The starting design is a 94-residue minibinder whose two helices, joined by a short loop, lie along a largely helical phasin family protein from Actinomycetota.

Target: MDPKMMQKMMVEGMRAGMRMTFDAVNSMQEQMEKVWRIILEQGEDARKEGEKVLTDWMENMRKSREEFRRNLEDGLRKMEELIGQE

Starting design: MRRRRRRRRHEALREEIDDILEKIERFKEEQDERHEAIIDMIRELFDGDEAELLKDFVKAYHDFVTKAVDKMERIIRALLKYLDEDFEDEEDDD

Backbone model:
């Protein structure tokens, strides 16, 4: 197989796998959020600080994953451009 | 001429791969730090069965994300190895 074709196939596979992985992680976080809300609803008023900490953590994790995904997409796009230039 | 163009392309591709690998390592470090922090906070704020259930979910999440990112890293490192070996083989040919 042509080395450029191999590189293109690896990048394309990486892109597809990355999309599936981020979708799965997002779904897992949604499921985790549902369970945490059930647990927090059983709690007393003293759990407001815990609820805030967990909510902030989940939002920060989502933001971190979004930034990471954008960085990977940008890198893959640049690699595709370099591979296709020749 | 042709060797110079091949070297420039190889260096550019290698640079992009190194950048991606650095971002992956930074992301993994960030996730590890946040994992330890949230486990500690759960210990401080929750007790008994509730704390254990919350920690179990956080640990499952962390394990899943870590394994997914490790797989991405392995593929990227395989591409790097392939790129370097292909470049070296062409340099050695005549």
């Amino acid at each position: 197989m042509d080395p450029k074709m191999m590189q293109k196939m690896m990048v394309e596979g990486m892109r597809a796998g990355m999309r599936m992985t981020f979708d799965a992680v997002n779904s897992m976080q949604e499921q985790m959020e549902k369970v945490w809300r059930i647990i927090l609803e059983q709690g007393e008023d003293a759990r407001k600080e815990g609820e805030k900490v967990l909510t902030d953590w989940m939002e920060n994790m989502r933001k971190s994953r979004e930034e990471f995904r954008r960085n990977l997409e940008d890198g893959l796009r640049k690699m595709e451009e370099l591979i296709g230039q020749e | 001429m042709r060797r110079r163009r091949r070297r420039r392309r190889h260096e550019a591709l290698r640079e992009e791969i190194d950048d991606i690998l650095e971002k992956i390592e930074r992301f993994k470090e960030e996730q590890d730090e946040r994992h330890e922090a949230i486990i500690d906070m759960i210990r401080e704020l929750f007790d008994g069965d509730e704390a254990e259930l919350l920690k179990d979910f956080v640990k499952a999440y962390h394990d899943f994300v870590t394994k997914a990112v490790d797989k991405m890293e392995r593929i990227i490192r395989a591409l790097l190895k392939y790129l370097d070996e292909d470049f070296e083989d062409e340099e050695d040919d005549d």

The binder's first helix runs from target Glu86 back to Glu49, the loop sits by target Leu40 and Arg47, and the second helix follows the target from Ile39 back to Pro3. Nothing here is assayed: every structure and every effect on binding is a model's prediction. Each variant is made from and compared with the parent, the best design so far, and every mutation is in the binder.

How does p.Val58Ala rate: helpful, harmful or neutral?

Prediction: Neutral, so the parent stays. Val58, in the second helix, rests against target Trp36 and Trp57, while alanine reaches only Trp36. Elsewhere, binder Tyr61 gains contact with target Gln29, and binder Arg34 loses a hydrogen bond to the backbone of target Asn60. Valine's extra bulk appears dispensable.

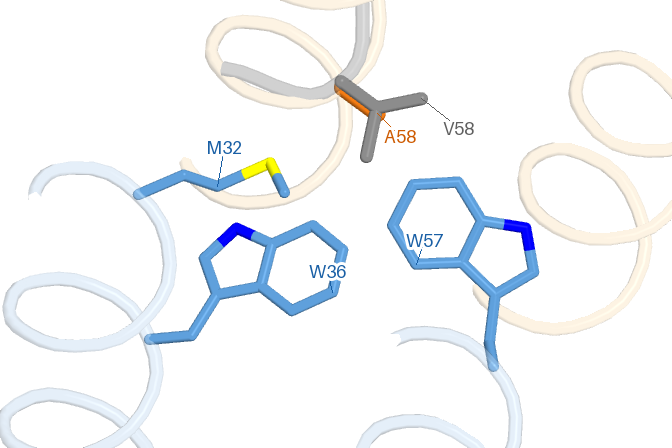
p.Val58Ala, with the old side chain in gray, the new one in orange, and target Met32, Trp36 and Trp57 in blue. Only one of the repeated predictions is pictured each time, with dashes for its possible hydrogen bonds; only those that persist from model to model count as bonds in the text.

Claim: p.Lys23Asn/p.Phe64Ile binds better than the parent. Agree or disagree?

Prediction: Disagree; it binds worse. In the parent, Lys23 of the first helix touches target Asn71, and Phe64 of the second covers target Ala24, Val25 and Met28. Both replacements offer less nonpolar surface, but the variant has no reliable placement, and neither mutation can be singled out.

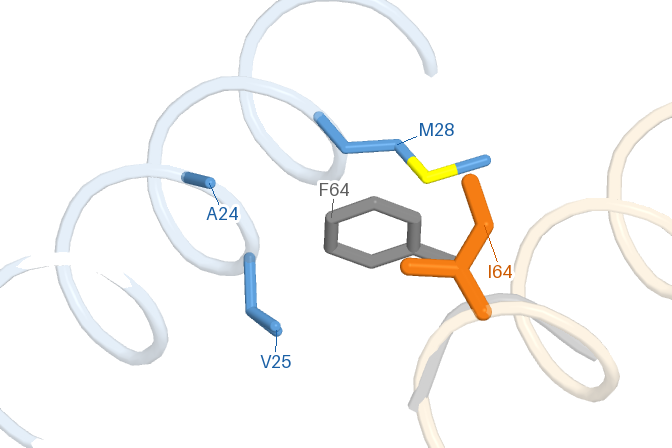
p.Phe64Ile near target Ala24, Val25 and Met28, with the variant overlaid on the parent's pose.

Is there any binding benefit from p.Ala12Ile/p.Lys23Thr/p.Asp86Val?

Prediction: None; the set is a liability. Ala12 meets target Leu82, Lys23 meets target Asn71, and Asp86, late in the second helix, meets target Pro3. All three replacements branch close to the backbone, which helices tend to disfavor. That may contribute, though the model gives no dependable arrangement to inspect.

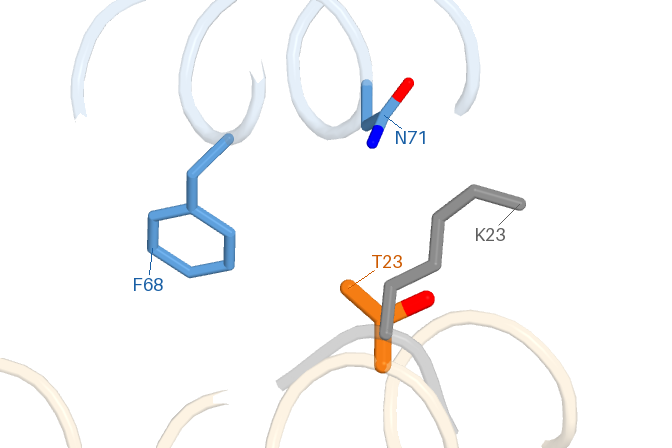
p.Lys23Thr beside target Phe68 and Asn71, with the variant superposed on the parent's pose.

Does p.Leu54Ala help, hurt or make no difference?

Prediction: It makes little difference, and the parent is kept. Binder Leu54, early in the second helix, lies against target Trp36 and Ile39. Alanine should give up much of that hydrophobic contact, but its position is uncertain, and the contacts do not explain the tolerance.

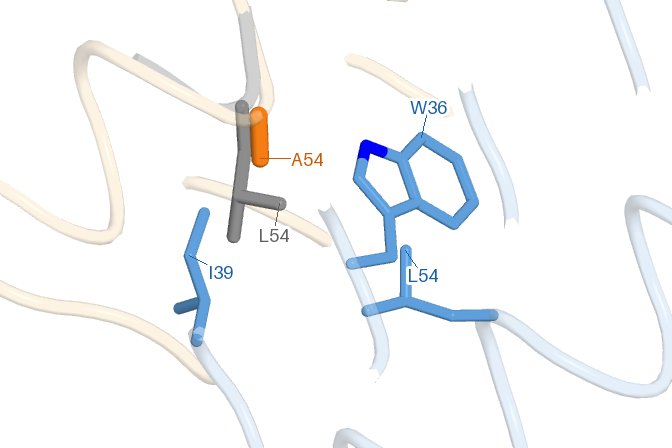
Binder p.Leu54Ala with target Trp36, Ile39 and Leu54, the variant placed on the parent's pose.

Claim: p.Leu13Ser/p.Phe27Lys/p.Tyr82Arg outdoes the parent as a binder. True or false?

Prediction: False; binding is weaker. Leu13 contacts target Leu82, Phe27 lies across target Ser64, Arg65 and Phe68, and Tyr82 touches target Met6. Polar or charged groups replace all three, plausibly stripping away hydrophobic contact. The complex is poorly defined, and the blame cannot be divided from this variant.

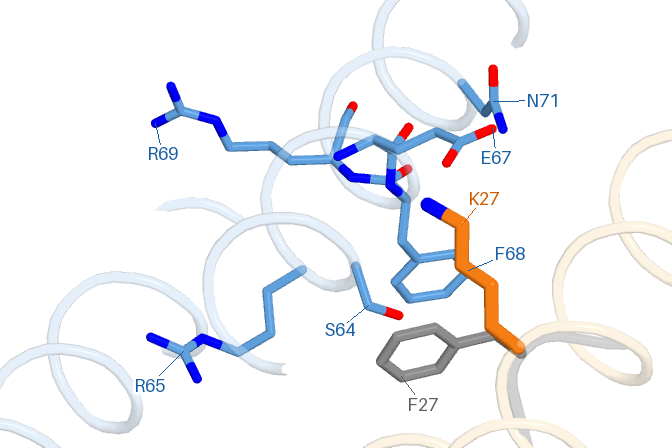
p.Phe27Lys near target Ser64, Arg65 and Phe68, with the variant overlaid on the parent's pose.

Does binding gain anything from p.Phe27Lys alone?

Prediction: No, it suffers. This first-helix mutation is enough to do harm by itself. No trustworthy pose emerges, but lysine would remove the aromatic ring that meets target Phe68 and put a positive charge near target Arg65, either of which could be costly.

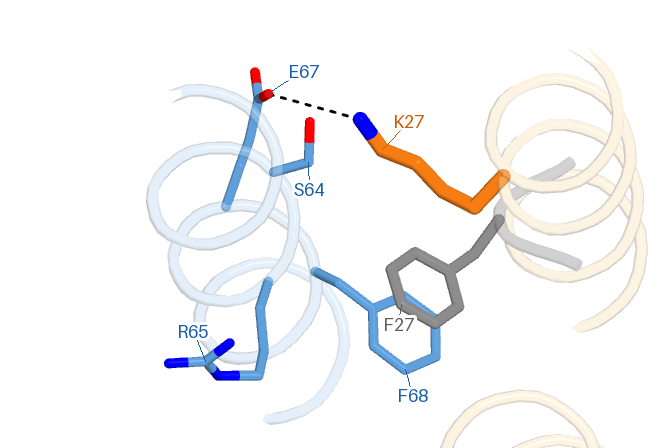
p.Phe27Lys with target Ser64, Arg65, Glu67 and Phe68.

Rate p.Glu16Trp/p.Phe46Gln: does it help, hurt or leave binding alone?

Prediction: It hurts. Glu16, in the first helix, lies against target Lys78 and Met79, and the loop's Phe46 nestles among target Leu40, Arg47, Gly50 and Leu54. Tryptophan removes a negative charge near a lysine, while glutamine puts a polar group in a largely hydrophobic site. Either could be responsible, and the new contacts are unresolved.

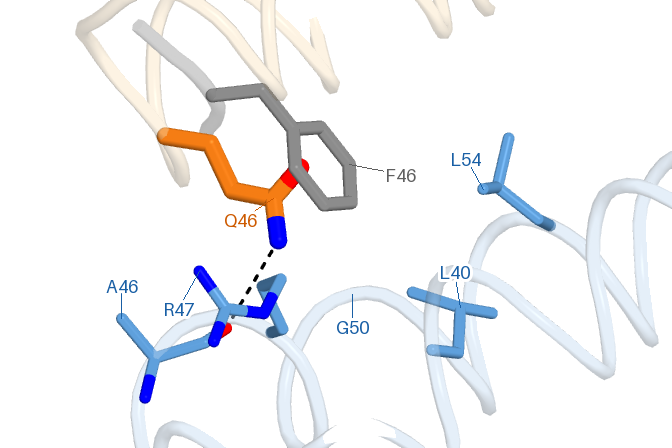
p.Phe46Gln among target Leu40, Arg47, Gly50 and Leu54.

Claim: p.Leu13Lys/p.Phe64Ile is a better binder than the parent. Agree or disagree?

Prediction: Disagree; it is a poorer one. Lysine brings a charge to where Leu13 meets target Leu82, and isoleucine removes the ring over target Ala24, Val25 and Met28. The variant cannot be placed with confidence. Both polar replacements of Leu13 have now appeared in weaker designs, though always with other mutations.

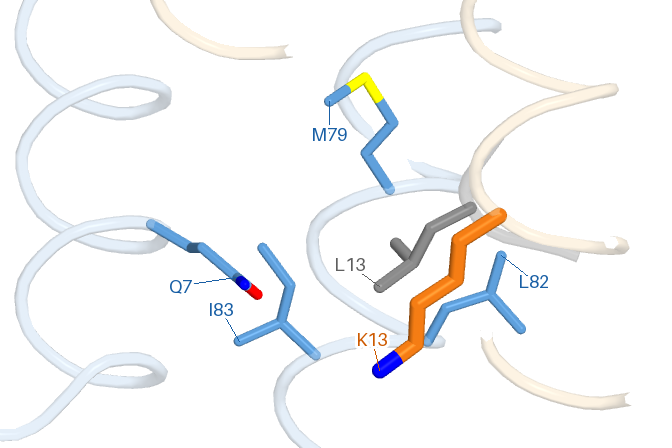
p.Leu13Lys near target Gln7, Met79, Leu82 and Ile83, with the variant superposed on the parent's pose.

Is there any binding benefit from p.Arg14Lys/p.Phe64Ile?

Prediction: Yes, and this variant becomes the parent. Position 14, in the first helix, makes no consistent target contact with either side chain. Ile64 keeps only target Met28 of phenylalanine's partners. Binder Arg9 no longer sits close to the like charge of target Lys4, and binder Leu54 loses target Ile39. These shifts do not clearly explain the gain, and neither mutation is isolated. Still, Ile64 is acceptable here, which casts suspicion on its earlier companions, p.Lys23Asn and p.Leu13Lys.

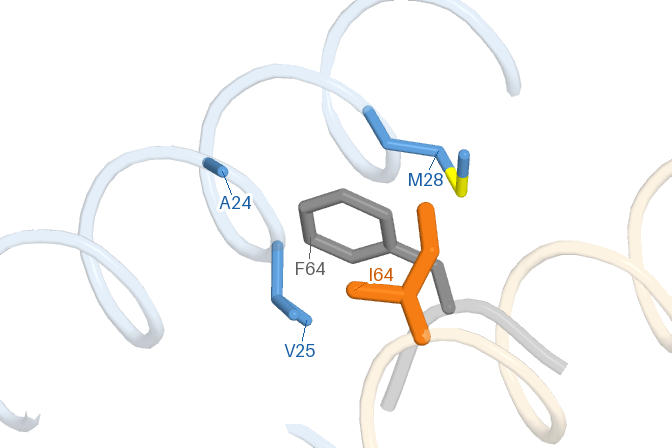
p.Phe64Ile with target Ala24, Val25 and Met28.

How does p.Arg9Leu rate: helpful, harmful or neutral?

Prediction: Harmful. In the new parent, Arg9, early in the first helix, hydrogen-bonds to target Gln7 and leans on target Leu82. Leucine could supply nonpolar contact, but it is shorter and its side chain cannot form that bond. With no settled pose for the variant, this explanation remains an inference.

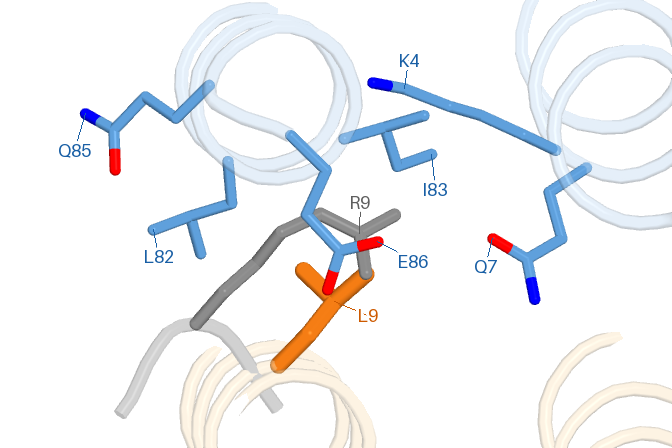
p.Arg9Leu near target Lys4, Gln7, Leu82 and Glu86.

Claim: p.Ile24Leu/p.Phe27Asn/p.Met72Leu improves on the parent's binding. True or false?

Prediction: False; it binds far worse. Ile24 and Phe27 both contact target Phe68, Phe27 also touches target Arg65, and Met72, in the second helix, meets target Met18 and Thr21. The leucines stay hydrophobic, making the small, polar Asn27 the natural suspect. Their different shapes could matter too, and no reliable structure settles the question.

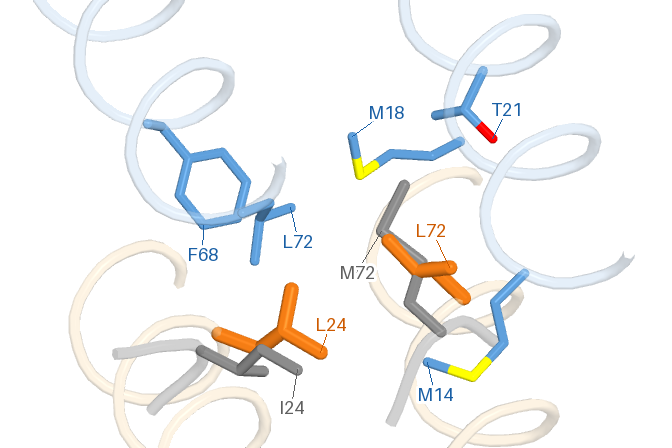
p.Met72Leu and p.Ile24Leu with target Met18, Thr21, Phe68 and Leu72.

Does binding gain anything from p.Arg9Gln?

Prediction: No, it is a severe liability. Glutamine can form hydrogen bonds, yet it does not stand in for arginine beside target Gln7 and Leu82, and the binder's placement becomes uncertain. Since leucine also does harm, arginine's reach or positive charge probably matters more than polarity alone.

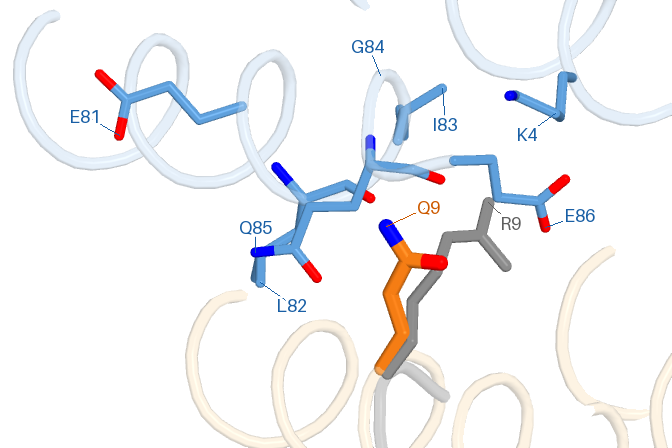
p.Arg9Gln near target Lys4, Leu82, Gln85 and Glu86, with the variant placed on the parent's pose.

Does p.Phe27Val/p.Ile38Trp/p.Leu83Tyr help, hurt or make no difference?

Prediction: It comes out about even, and the parent stays. The binder, however, docks differently. Position 27 leaves target Arg65 and Phe68 and only grazes target Ala24 and Met28. Position 38 moves from target Trp57 to Met14 and Met18, and position 83 trades contact with target Gln7 for a hydrogen bond to target Gln42. The tie therefore says little about whether valine suits the site Phe27 occupied.

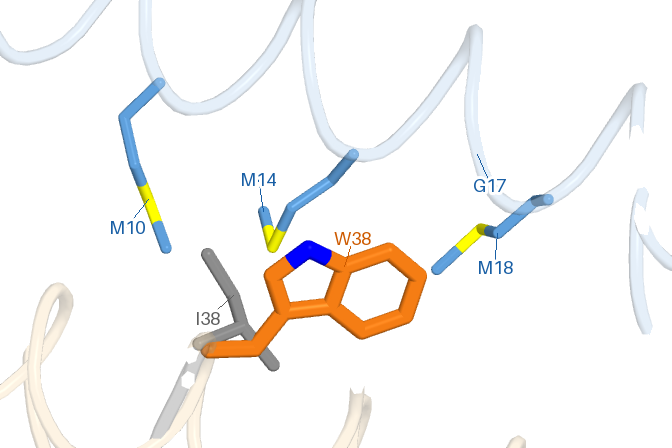
p.Ile38Trp with target Met10, Met14, Gly17 and Met18, the parent overlaid on the new pose.

Claim: p.Phe27Thr/p.Val58Ala binds better than the parent. Agree or disagree?

Prediction: Disagree; it binds much more weakly, with no dependable pose. In this parent, Val58 touches target Trp57, and Phe27 covers target Arg65 and Phe68. Because p.Val58Ala is neutral in the starting design, the likelier cause is threonine, which is too small and polar to replace an aromatic ring.

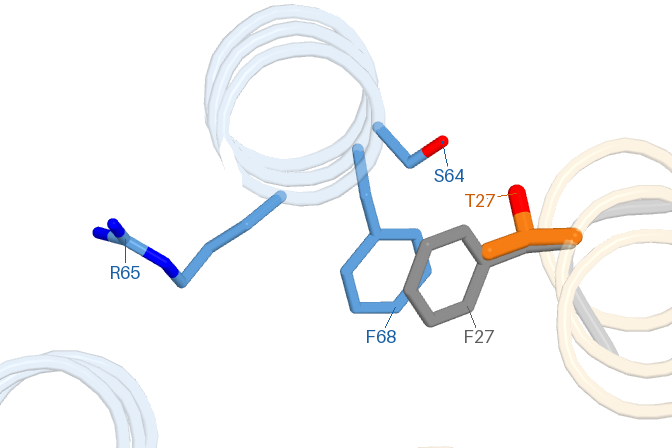
p.Phe27Thr with target Ser64, Arg65 and Phe68.

Is there any binding benefit from p.Met41Lys?

Prediction: Yes, and the mutation is carried forward. Late in the first helix, methionine and lysine both rest on target Val53, so the contacts do not account for the improvement. Lysine's hydrocarbon stem may preserve the packing while its charged tip suits an exposed edge.

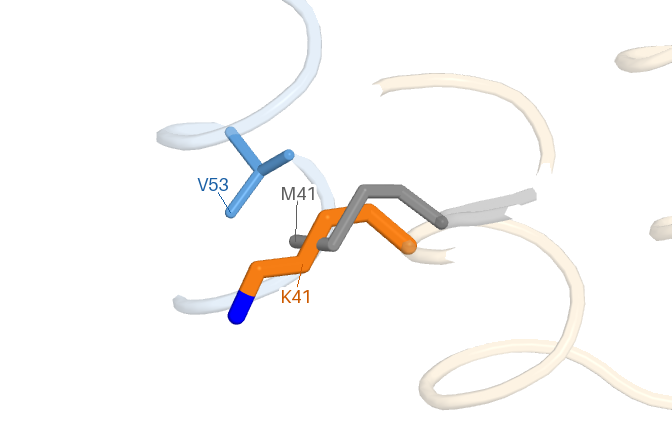
p.Met41Lys beside target Val53.

Rate p.Lys23Ile: does it help, hurt or leave binding alone?

Prediction: It helps, giving a new parent. Isoleucine keeps the contact with target Asn71 and adds target Phe68. Binder Met72 also reaches Phe68, while binder Ile20 gains target Met79 and binder Arg9 gains target Gln85. A nonpolar side chain here seems to extend the hydrophobic cluster around Phe68. That fits the weaker variants carrying asparagine or threonine at this position, although both have other mutations.

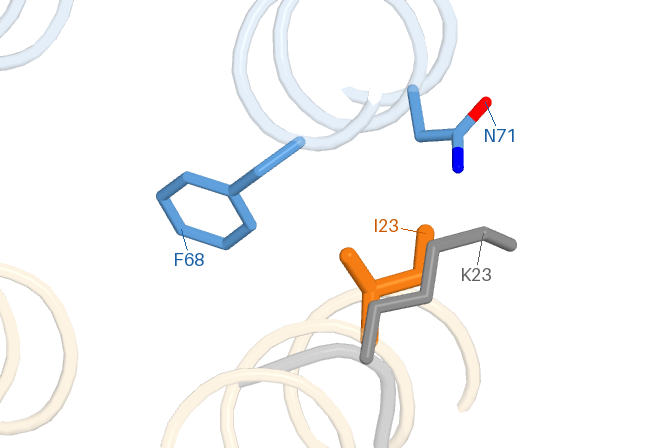
p.Lys23Ile with target Phe68 and Asn71.

Claim: p.Ile38Val/p.Val58Ala/p.Leu79Ala is a better binder than the parent. True or false?

Prediction: True, and all three mutations are kept. Val38 retains target Trp57 but loses target Leu54, and position 58 switches from target Trp57 to Trp36. Ala79, in the second helix, keeps target Met10 and exchanges target Gln7 and Met79 for Met14. Binder Arg34 gains a backbone hydrogen bond with target Trp57, binder Ile42 reaches target Trp36, and binder Leu45 reaches target Gly50. Meanwhile, binder Arg9, Ile20 and Phe27 lose target Gln85, Met79 and Ser64, respectively. Smaller side chains may let the helices settle more snugly, but no single mutation can take the credit.

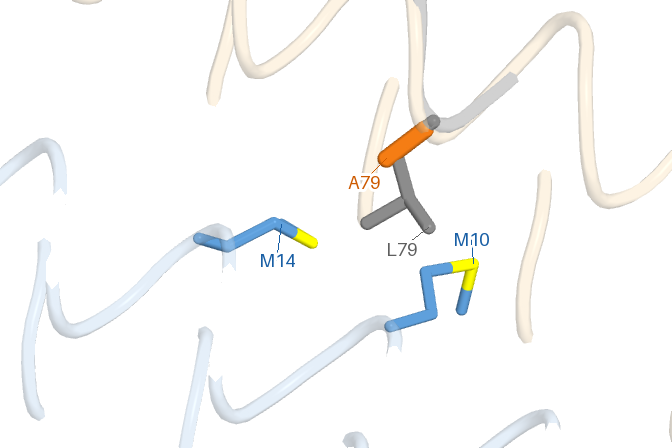
p.Leu79Ala with target Met10 and Met14, the parent superposed on the new pose.

That variant is the best overall, with a confidently modelled interface and far better predicted binding than the starting design. It carries p.Arg14Lys/p.Lys23Ile/p.Ile38Val/p.Met41Lys/p.Val58Ala/p.Phe64Ile/p.Leu79Ala.

Final design: MRRRRRRRRHEALKEEIDDILEIIERFKEEQDERHEAVIDKIRELFDGDEAELLKDFAKAYHDIVTKAVDKMERIIRAALKYLDEDFEDEEDDD

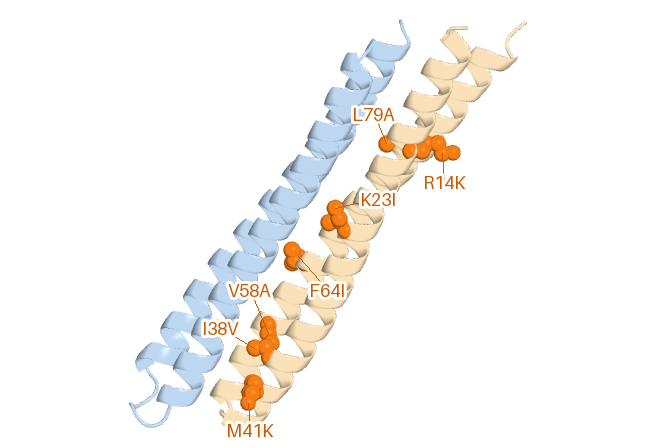
The whole final complex, with the target in pale blue, the binder in pale orange, and side chains that differ from the start as orange spheres.

For this target, the predictions favor a long hydrophobic interface spread over both helices. Single mutations give the clearest guidance on the binder: keep the aromatic Phe27 against target Arg65 and Phe68, put the nonpolar Ile23 beside target Phe68 and Asn71, keep the long, charged Arg9 by target Leu82, and use Lys41 at target Val53.

Less direct evidence favors hydrophobic side chains at binder Leu13, against target Met79, Leu82 and Ile83, and at Phe46, against target Leu40 and Leu54. Binder Phe57, Tyr61 and Met72 supply further nonpolar contact, and binder Glu50 forms a salt bridge with target Arg47, though none is tested alone. More bulk is not always preferred: valine at 38, isoleucine at 64 and alanine at 58 and 79 all sit well in the final model. The predictions argue most clearly against putting lysine or a small polar residue at 27 and against replacing Arg9 with leucine or glutamine, and more tentatively against serine or lysine at 13, asparagine or threonine at 23, and glutamine at 46.